# A minibinder against an IS110 family transposase

The target was an IS110 family transposase from Lentzea sp. BCCO 10_0798, possibly a single domain of it: MPDPHPPAHIQVYGGVDTHTDTHHAAALDHLGQILGDAEFPATPDGCAQLLGWLTGFGPVTAVGVEGTGSYGKQLATLLRHNNLTVR

The starting design was a 76-residue minibinder: MSEFLERVRRMVRDLRERGNVLLESKGLSSEEKAMFRAFMGVHVSKLLRNAEEGMSESEVRAEVAEIERFMREFLQ

The predicted pose of the binder on its target:
């Protein structure tokens, strides 16, 4: 019985809907179960909070960033800088 | 408000079930399926949050229609 992660592969997938004022993020496991969701300001501090929040669920396999313009690009750049795969 | 939220939760469950059926009918990779589920997760969780914060039932149904459009566009 895997309680303390001996073979556990918690694969976190993230989704982010980016907007001018806020980003809405959801974290899911590899089975599609929603682990949580949250909103963050569309600011550098908000994006950093989003990153910390998402990675707090476990190793992040990939993150989908929805939305156009500089807000989505800024978030994607931060995520990639921290070695996350962004789709 | 709890009766309303229960109806919205049912709509969300229906959306996710319909999305999974459509997703399995396409020859997508495991990662593509995971990404679709992640984007759906964003949309349905945002809908639920908005409903908790006072969105009307008619506004919820409009958002459901938007999510249905996303499903068609993503999987086309």
């Amino acid at each position: 019985m895997p309680d303390p992660h001996p073979p556990a592969h918690i694969q976190v997938y993230g989704g982010v809907d980016t907007h001018t004022d806020t980003h809405h993020a959801a974290a899911l496991d590899h089975l599609g179960q929603i682990l949580g969701d949250a909103e963050f300001p569309a600011t550098p501090d908000g994006c950093a909070q989003l990153l910390g929040w998402l990675t707090g669920f476990g190793p992040v396999t990939a993150v989908g960033v929805e939305g156009t313009g500089s807000y989505g690009k800024q978030l994607a750049t931060l995520l990639r800088h921290n070695n996350l795969t962004v789709r | 408000m709890s009766e309303f939220l229960e109806r919205v939760r049912r709509m969300v469950r229906d959306l996710r079930e319909r999305g999974n059926v459509l997703l399995e009918s396409k020859g997508l990779s495991s990662e593509e399926k995971a990404m679709f589920r992640a984007f759906m997760g964003v949309h349905v969780s945002k809908l639920l949050r908005n409903a908790e914060e006072g969105m009307s039932e008619s506004e919820v149904r409009a958002e459901v229609a938007e999510i249905e459009r996303f499903m068609r566009e993503f999987l086309q």

The binder's second helix lay across the target's strands. There the target offered a floor of small residues (Gly14, Gly15, Val16, Ala26, Gly64), with Tyr13 and Arg87 at one end and a polar rim (Asp17, His19, His24, Asp37, Glu39, Glu66) around the other.

Nothing here was made or measured; structures and binding effects alike were computed. Each trial mutated the baseline, the best design up to then.

## The polar rim and the floor

Trial 1 made S45G and K46A. Binder Ser45 had contacted target His24 and Asp37, and Lys46 had reached Asp17, His19 and His24. Predicted binding went down sharply. No reliable pose emerged, perhaps because two polar anchors vanished together.

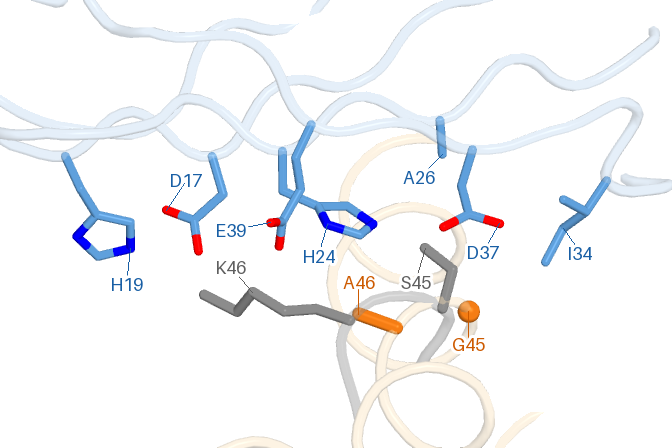
K46A and S45G on the earlier pose near target Asp17, His19 and His24, with old side chains gray, new ones orange and target residues blue. Each close-up shows one of several predicted models, with close polar atoms joined by dashes; the description keeps to bonds found in a majority of the models.

Trial 2 paired H43R with R49F. Binder His43 had hydrogen-bonded to target Glu66, and Arg49 had formed a salt bridge with Asp37. The change badly hurt modelled binding. Placement became uncertain, possibly because phenylalanine cannot pair with an acid.

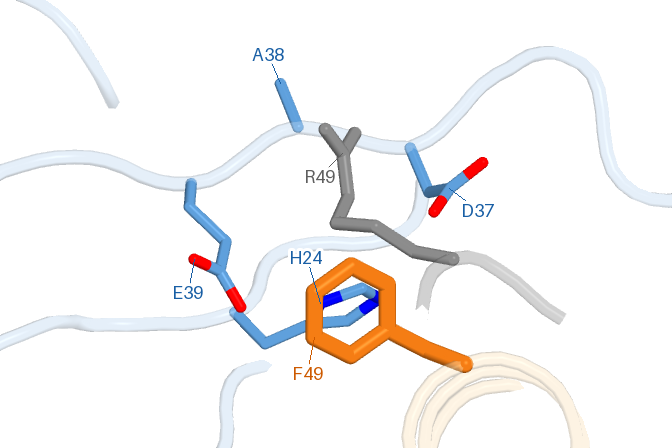
R49F beside target His24, Asp37 and Glu39.

Trial 3 combined M35Y, A38W, S45Q and K46L, replacing both rim anchors from trial 1, Met35 on target Tyr13, Ala62 and Arg87, and Ala38, which grazed the floor. The complex was predicted to hold far less tightly than the baseline. It had no dependable structure; tryptophan may have been too large for the floor.

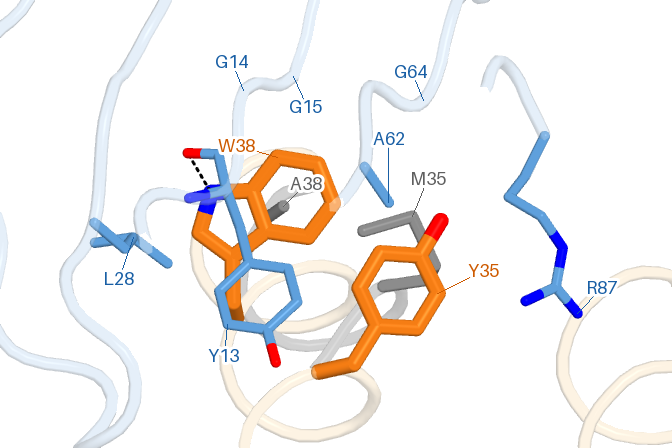
A38W and M35Y near target Tyr13, Gly14 and Arg87.

Trial 4 made F39L, V42A, H43K and A62R. Binder Phe39 had covered target Gly64 through Glu66, Val42 the floor around Val16, and His43 had bonded to Glu66; binder Ala62 had no steady contact. Afterward, computed affinity was higher, and all four mutations entered the baseline. Leu39 reached target Gly15, Ala42 sat on Val16 and Ala25, and Lys43 formed salt bridges with both Asp17 and Glu66. A closer fit and better charge pairing plausibly contributed, though neither was isolated.

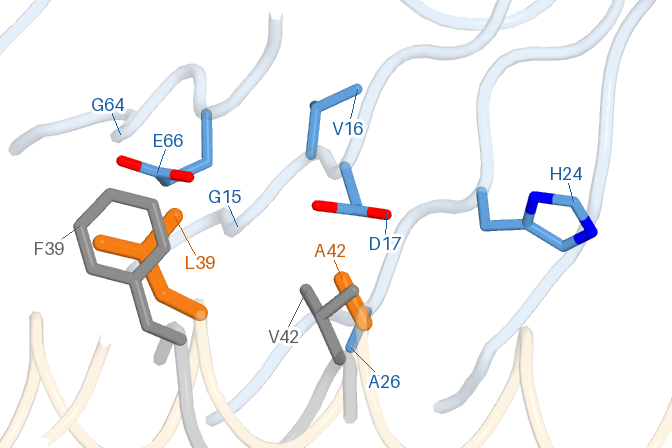
V42A and F39L over target Gly15, Val16 and Gly64.

## Along the second helix

Trial 5 introduced E31L, R37K, L39I and K43N. Binder Glu31 had paired with target Arg87, Arg37 had brushed Leu28, Leu39 had covered the glycines, and Lys43 had bridged two acids. Predicted affinity came out far behind the baseline. Docking was unreliable, perhaps reflecting the removal of charged partners at both ends of the site.

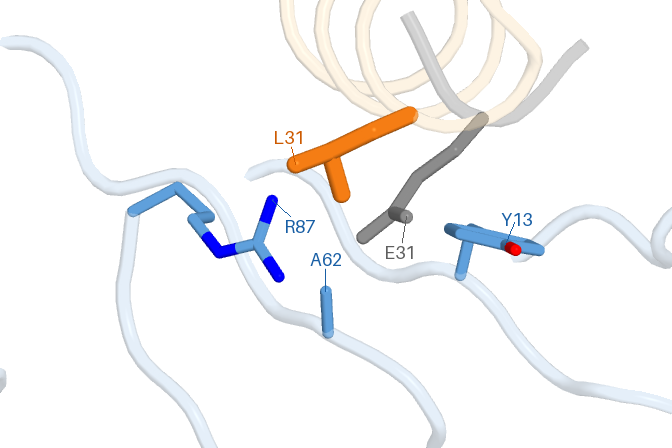
E31L on the earlier pose, near target Tyr13, Ala62 and Arg87.

Trial 6 made L39F, A42V, R49I and E53M, reverting two floor contacts and replacing Arg49, paired with target Asp37, and Glu53, near the like-charged target Glu39. Modelling suggested that the binder lost much of its affinity. No pose was trustworthy, but any relief of repulsion was presumably outweighed by added bulk or the missing arginine.

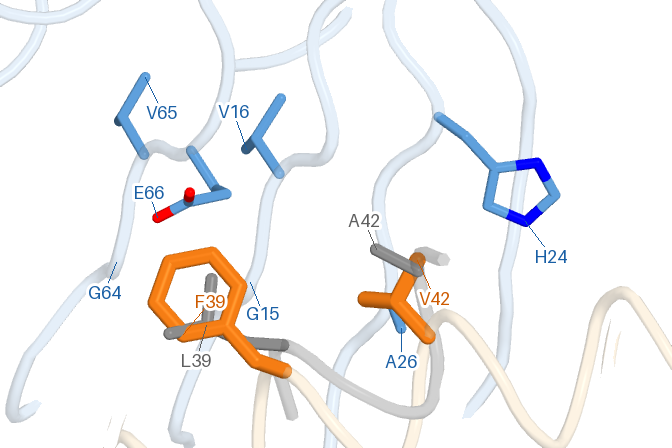
L39F and A42V over target Gly15, Val16 and Gly64.

Trial 7 tried L39H and R49Q, where leucine had touched target Gly15, Gly64 and Glu66, and arginine had paired with Asp37. Predicted binding went down. His39 traded target Gly15 for Val65, while Gln49 rested on His24 and Glu39 without a salt bridge. Either loss could have been responsible.

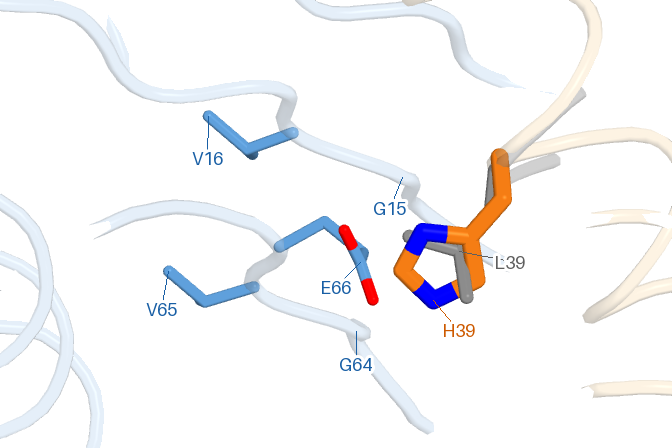
L39H beside target Gly64, Val65 and Glu66.

Trial 8 made G41A and K46R. Binder Gly41 had grazed target Ala26, while Lys46 had paired with Asp17 and leaned on His24. The change helped modelled binding, and both mutations were kept. Arg46 gave up the salt bridge but hydrogen-bonded to target His19 and lay against both histidines; Ala41 lightly met Ala26, Leu28 and Ile34. The flat guanidinium may have suited those rings, and alanine may have steadied the helix.

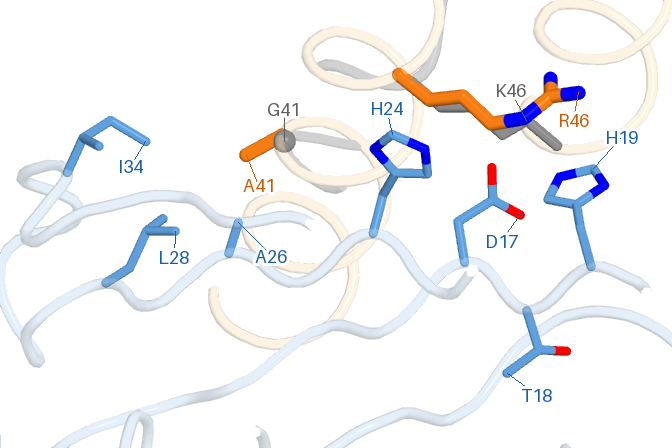
K46R and G41A with target His19, His24 and Ala26.

## The middle of the sheet

Trial 9 combined E31V and A42L, at the partner of target Arg87 and the alanine over Val16 and Ala25. The complex was predicted to be much weaker than the baseline. Val31 touched target Tyr13, Leu42 spread onto Asp17 and His24, and the binder lost its Ala38 contact with Gly14 and its Ser45 contact with Asp37. Leucine probably propped up the helix, compounding the lost salt bridge.

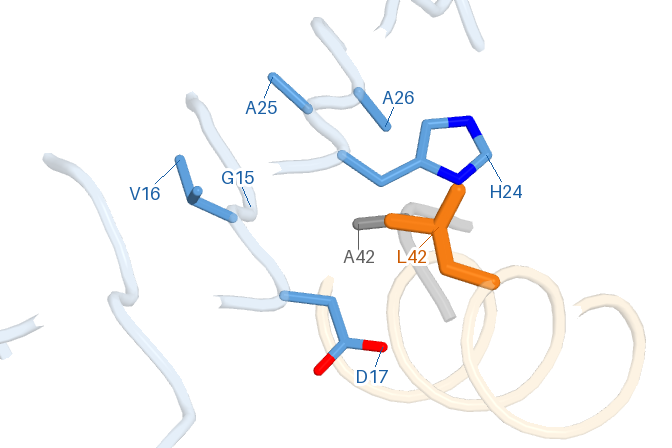
A42L against target Asp17, His24 and Ala25.

Trial 10 made A42L, S45T, R49T and F70Y. Binder Ala42 had occupied the floor, Ser45 and Arg49 had held target Asp37, and Phe70 had touched Glu66. Computed affinity afterward was far lower. The binder found no convincing position, consistent with crowding and a loosened rim.

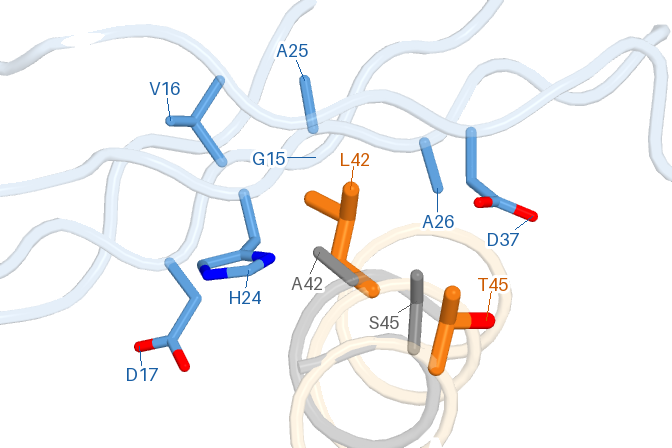
A42L and S45T on the earlier pose, near target Val16, His24 and Asp37.

Trial 11 introduced E31W, A34W, A38K and A42V, at residues that had contacted target Arg87, Tyr13, Gly14 and Val16, respectively. Predicted affinity fell far behind the baseline. The pose was unresolved; since all four side chains grew, poor fit seemed likely.

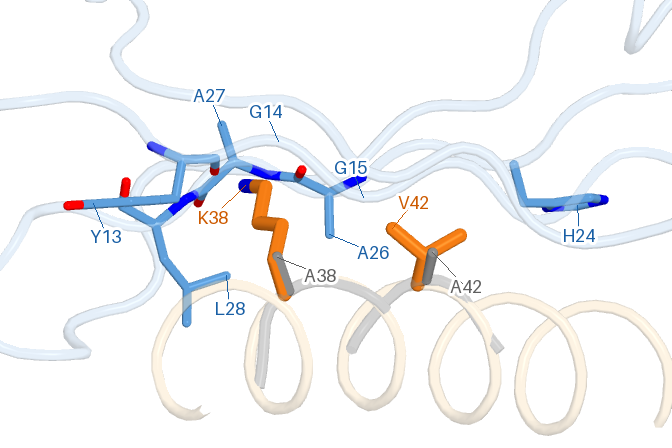
A42V and A38K on the earlier pose, over target Gly14, Gly15 and Ala26.

Trial 12 made A38V, L39N, A42W and K43H, changing three floor contacts and the lysine between target Asp17 and Glu66. Modelling suggested a large loss of affinity. The binder shifted to a different pose, with Val38 on target Ala62 and Val63, Trp42 on Asp17 and Glu66, and no steady partners for Asn39 or His43. The original seat apparently could not accommodate this combination.

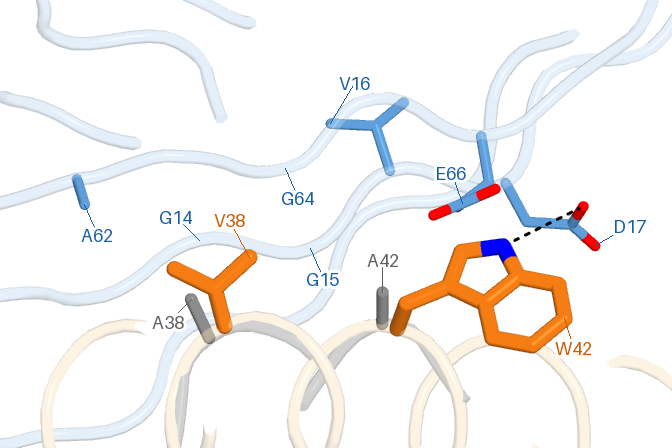
A42W and A38V near target Asp17, Ala62 and Glu66, with the old binder laid onto the new pose.

Trial 13 tried E31Q, A38Q, L39Q and K43A. Binder Glu31 and Lys43 had supplied salt bridges, while Ala38 and Leu39 had covered target glycines. Predicted binding dropped steeply. No clear arrangement emerged, plausibly because the charges were gone and amides are costly to bury.

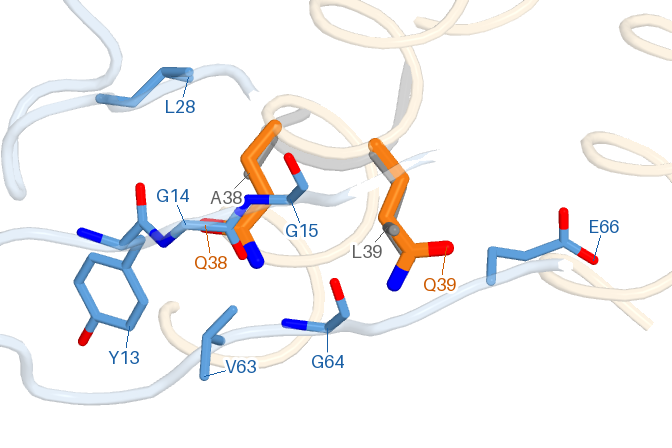
A38Q and L39Q on the earlier pose, over target Gly14, Gly15 and Gly64.

Trial 14 combined A38M, A42L, K43R and R46H, replacing two floor alanines and the partners of target Asp17, Glu66, His19 and His24. The change severely hurt modelled binding. Without a credible pose, crowding of the floor remained only an inference.

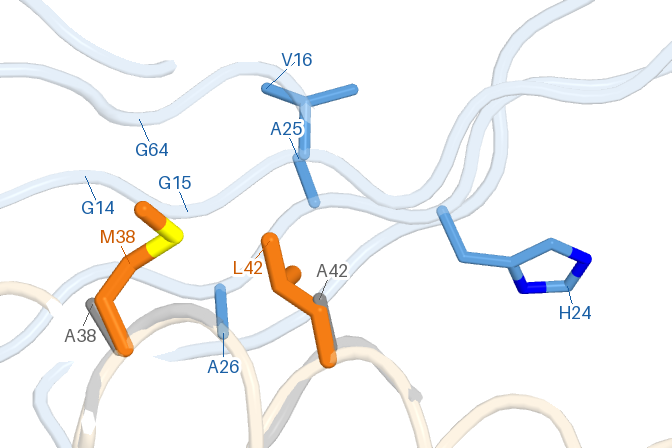
A42L and A38M on the earlier pose, over target Gly14, Val16 and Ala25.

## The flanks of the helix

Trial 15 made R37L, L39A, R46H and R49S, at residues that had met target Leu28, the glycines, the histidines and Asp37, respectively. The complex was predicted to hold less tightly than the baseline. Leu37 settled against target Leu28 and His46 kept both histidine contacts, but Ala39 scarcely reached the floor, and Ser49 bonded to Glu39 instead of Asp37. The two shortened side chains at 39 and 49 were the likelier culprits.

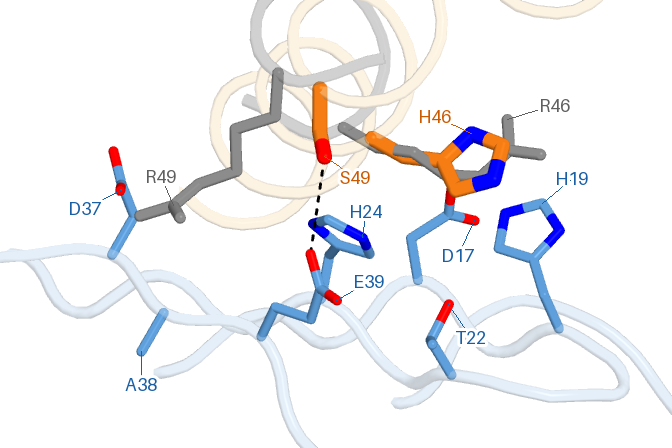
R46H and R49S near target His19, His24 and Glu39.

Trial 16 paired A34Y with A42L, where the alanines had rested on target Tyr13 and on Val16 and Ala25. Computed affinity was then much lower. Tyr34 hydrogen-bonded to the target's His30 backbone and Leu42 touched more of the sheet, yet the Arg87 salt bridge and the Ala38 contact with Gly14 disappeared. The new contacts seemingly came at the expense of close seating.

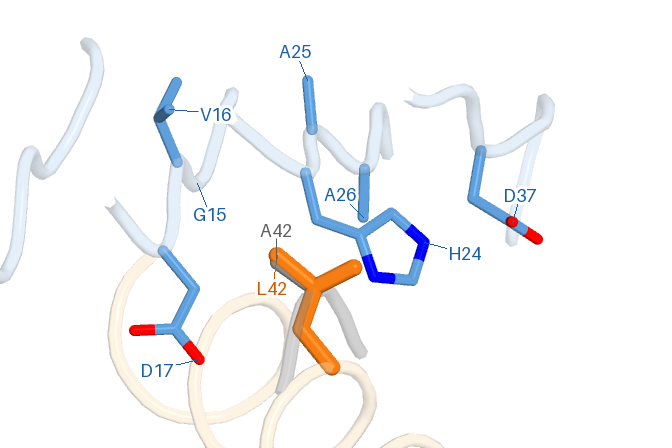
A42L over target Val16, His24 and Ala26.

Trial 17 introduced L39Y and S45V, where leucine had covered target Gly15 and Gly64, and serine had hydrogen-bonded to Asp37. Predicted affinity came out behind the baseline. Tyr39 bonded to the target's Arg87 backbone but left Gly15, and Val45 touched Asp37 without bonding. Like phenylalanine and histidine, tyrosine seemed to fit the floor less well than leucine.

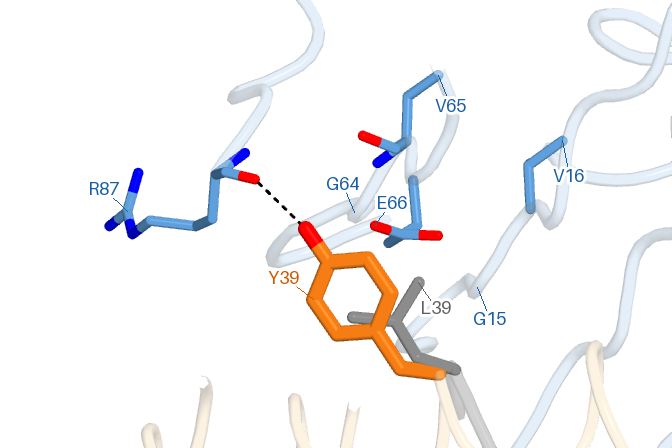
L39Y beside target Gly64, Glu66 and Arg87.

Trial 18 made R37E, A41V, S45R and R46Y. Binder Arg37 and Ala41 had skimmed target Leu28, Ser45 had held Asp37, and Arg46 the histidines. Modelling suggested that the binder roughly retained its affinity, and the baseline stood. Glu37 met target Leu28, Val41 engaged Ala26, Leu28 and Ile34, Arg45 paired with Asp37, and Tyr46 lay against both histidines. This flank apparently had room for larger residues.

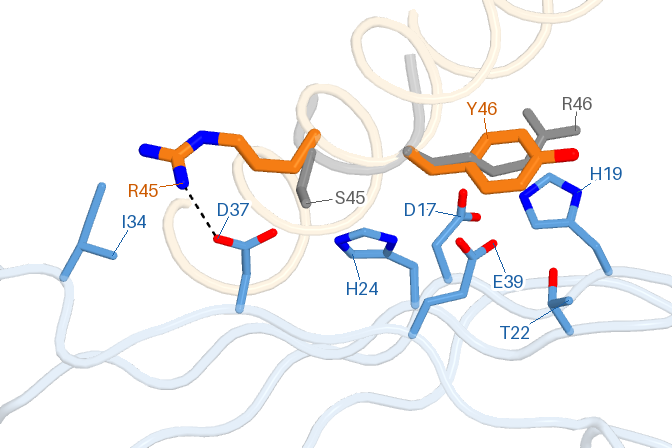
R46Y and S45R with target His19, His24 and Asp37.

Trial 19 tried R13L and V44T, at binder positions with no steady target contact. Predicted binding went up, and both were kept. Neither new residue made steady contact either. Elsewhere, binder Ala38 gained target Tyr13, Ala41 gained Ile34 and Arg49 gained His24, while the Ala25 contact and hydrogen bonds to Asp37 were lost. These mixed shifts did not clearly explain the gain.

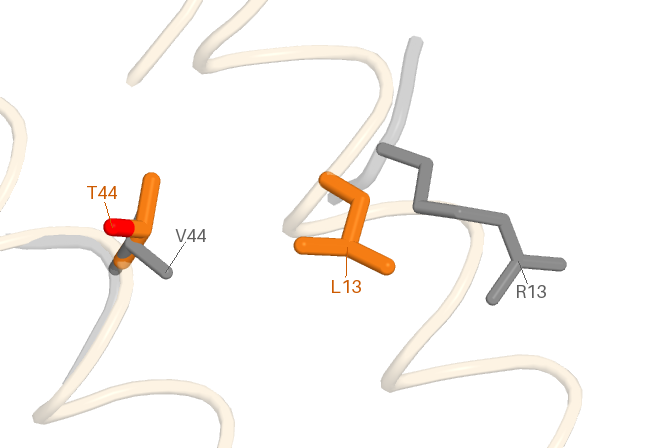
R13L and V44T, with no target residue close enough to draw.

## The whole interface

Trial 19 gave the best design, predicted to bind far better than the start, with a confidently modelled interface. It carried R13L, F39L, G41A, V42A, H43K, V44T, K46R and A62R.

Its sequence was: MSEFLERVRRMVLDLRERGNVLLESKGLSSEEKAMFRALMAAKTSRLLRNAEEGMSESEVRREVAEIERFMREFLQ

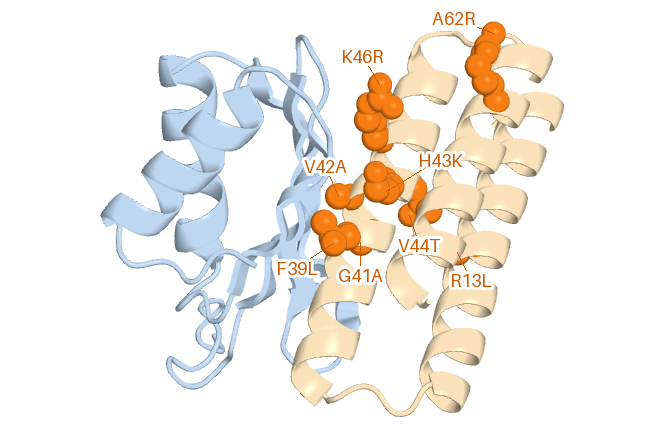
The final complex, with the target pale blue, the binder pale orange and side chains that differ from the start as orange spheres.

Because mutations always came in groups, the preferences at single positions remained inferences. The predictions favored a helix lying close against the sheet, with alanine at binder positions 38 and 42, leucine at 39 over the glycines, and Ala34 and Met35 against target Tyr13. Around that core they favored complementary charges: binder Glu31 for target Arg87, Lys43 for Asp17 and Glu66, and Arg49 for Asp37. Binder position 46 suited a long, flat-ended side chain such as arginine against the target histidines, and positions 37, 41, 45 and 46 tolerated a joint substitution.

The predictions argued against enlarging binder residues 38 or 42, putting aromatic, polar or very short side chains at 39, and removing the charges at 31, 43 or 49.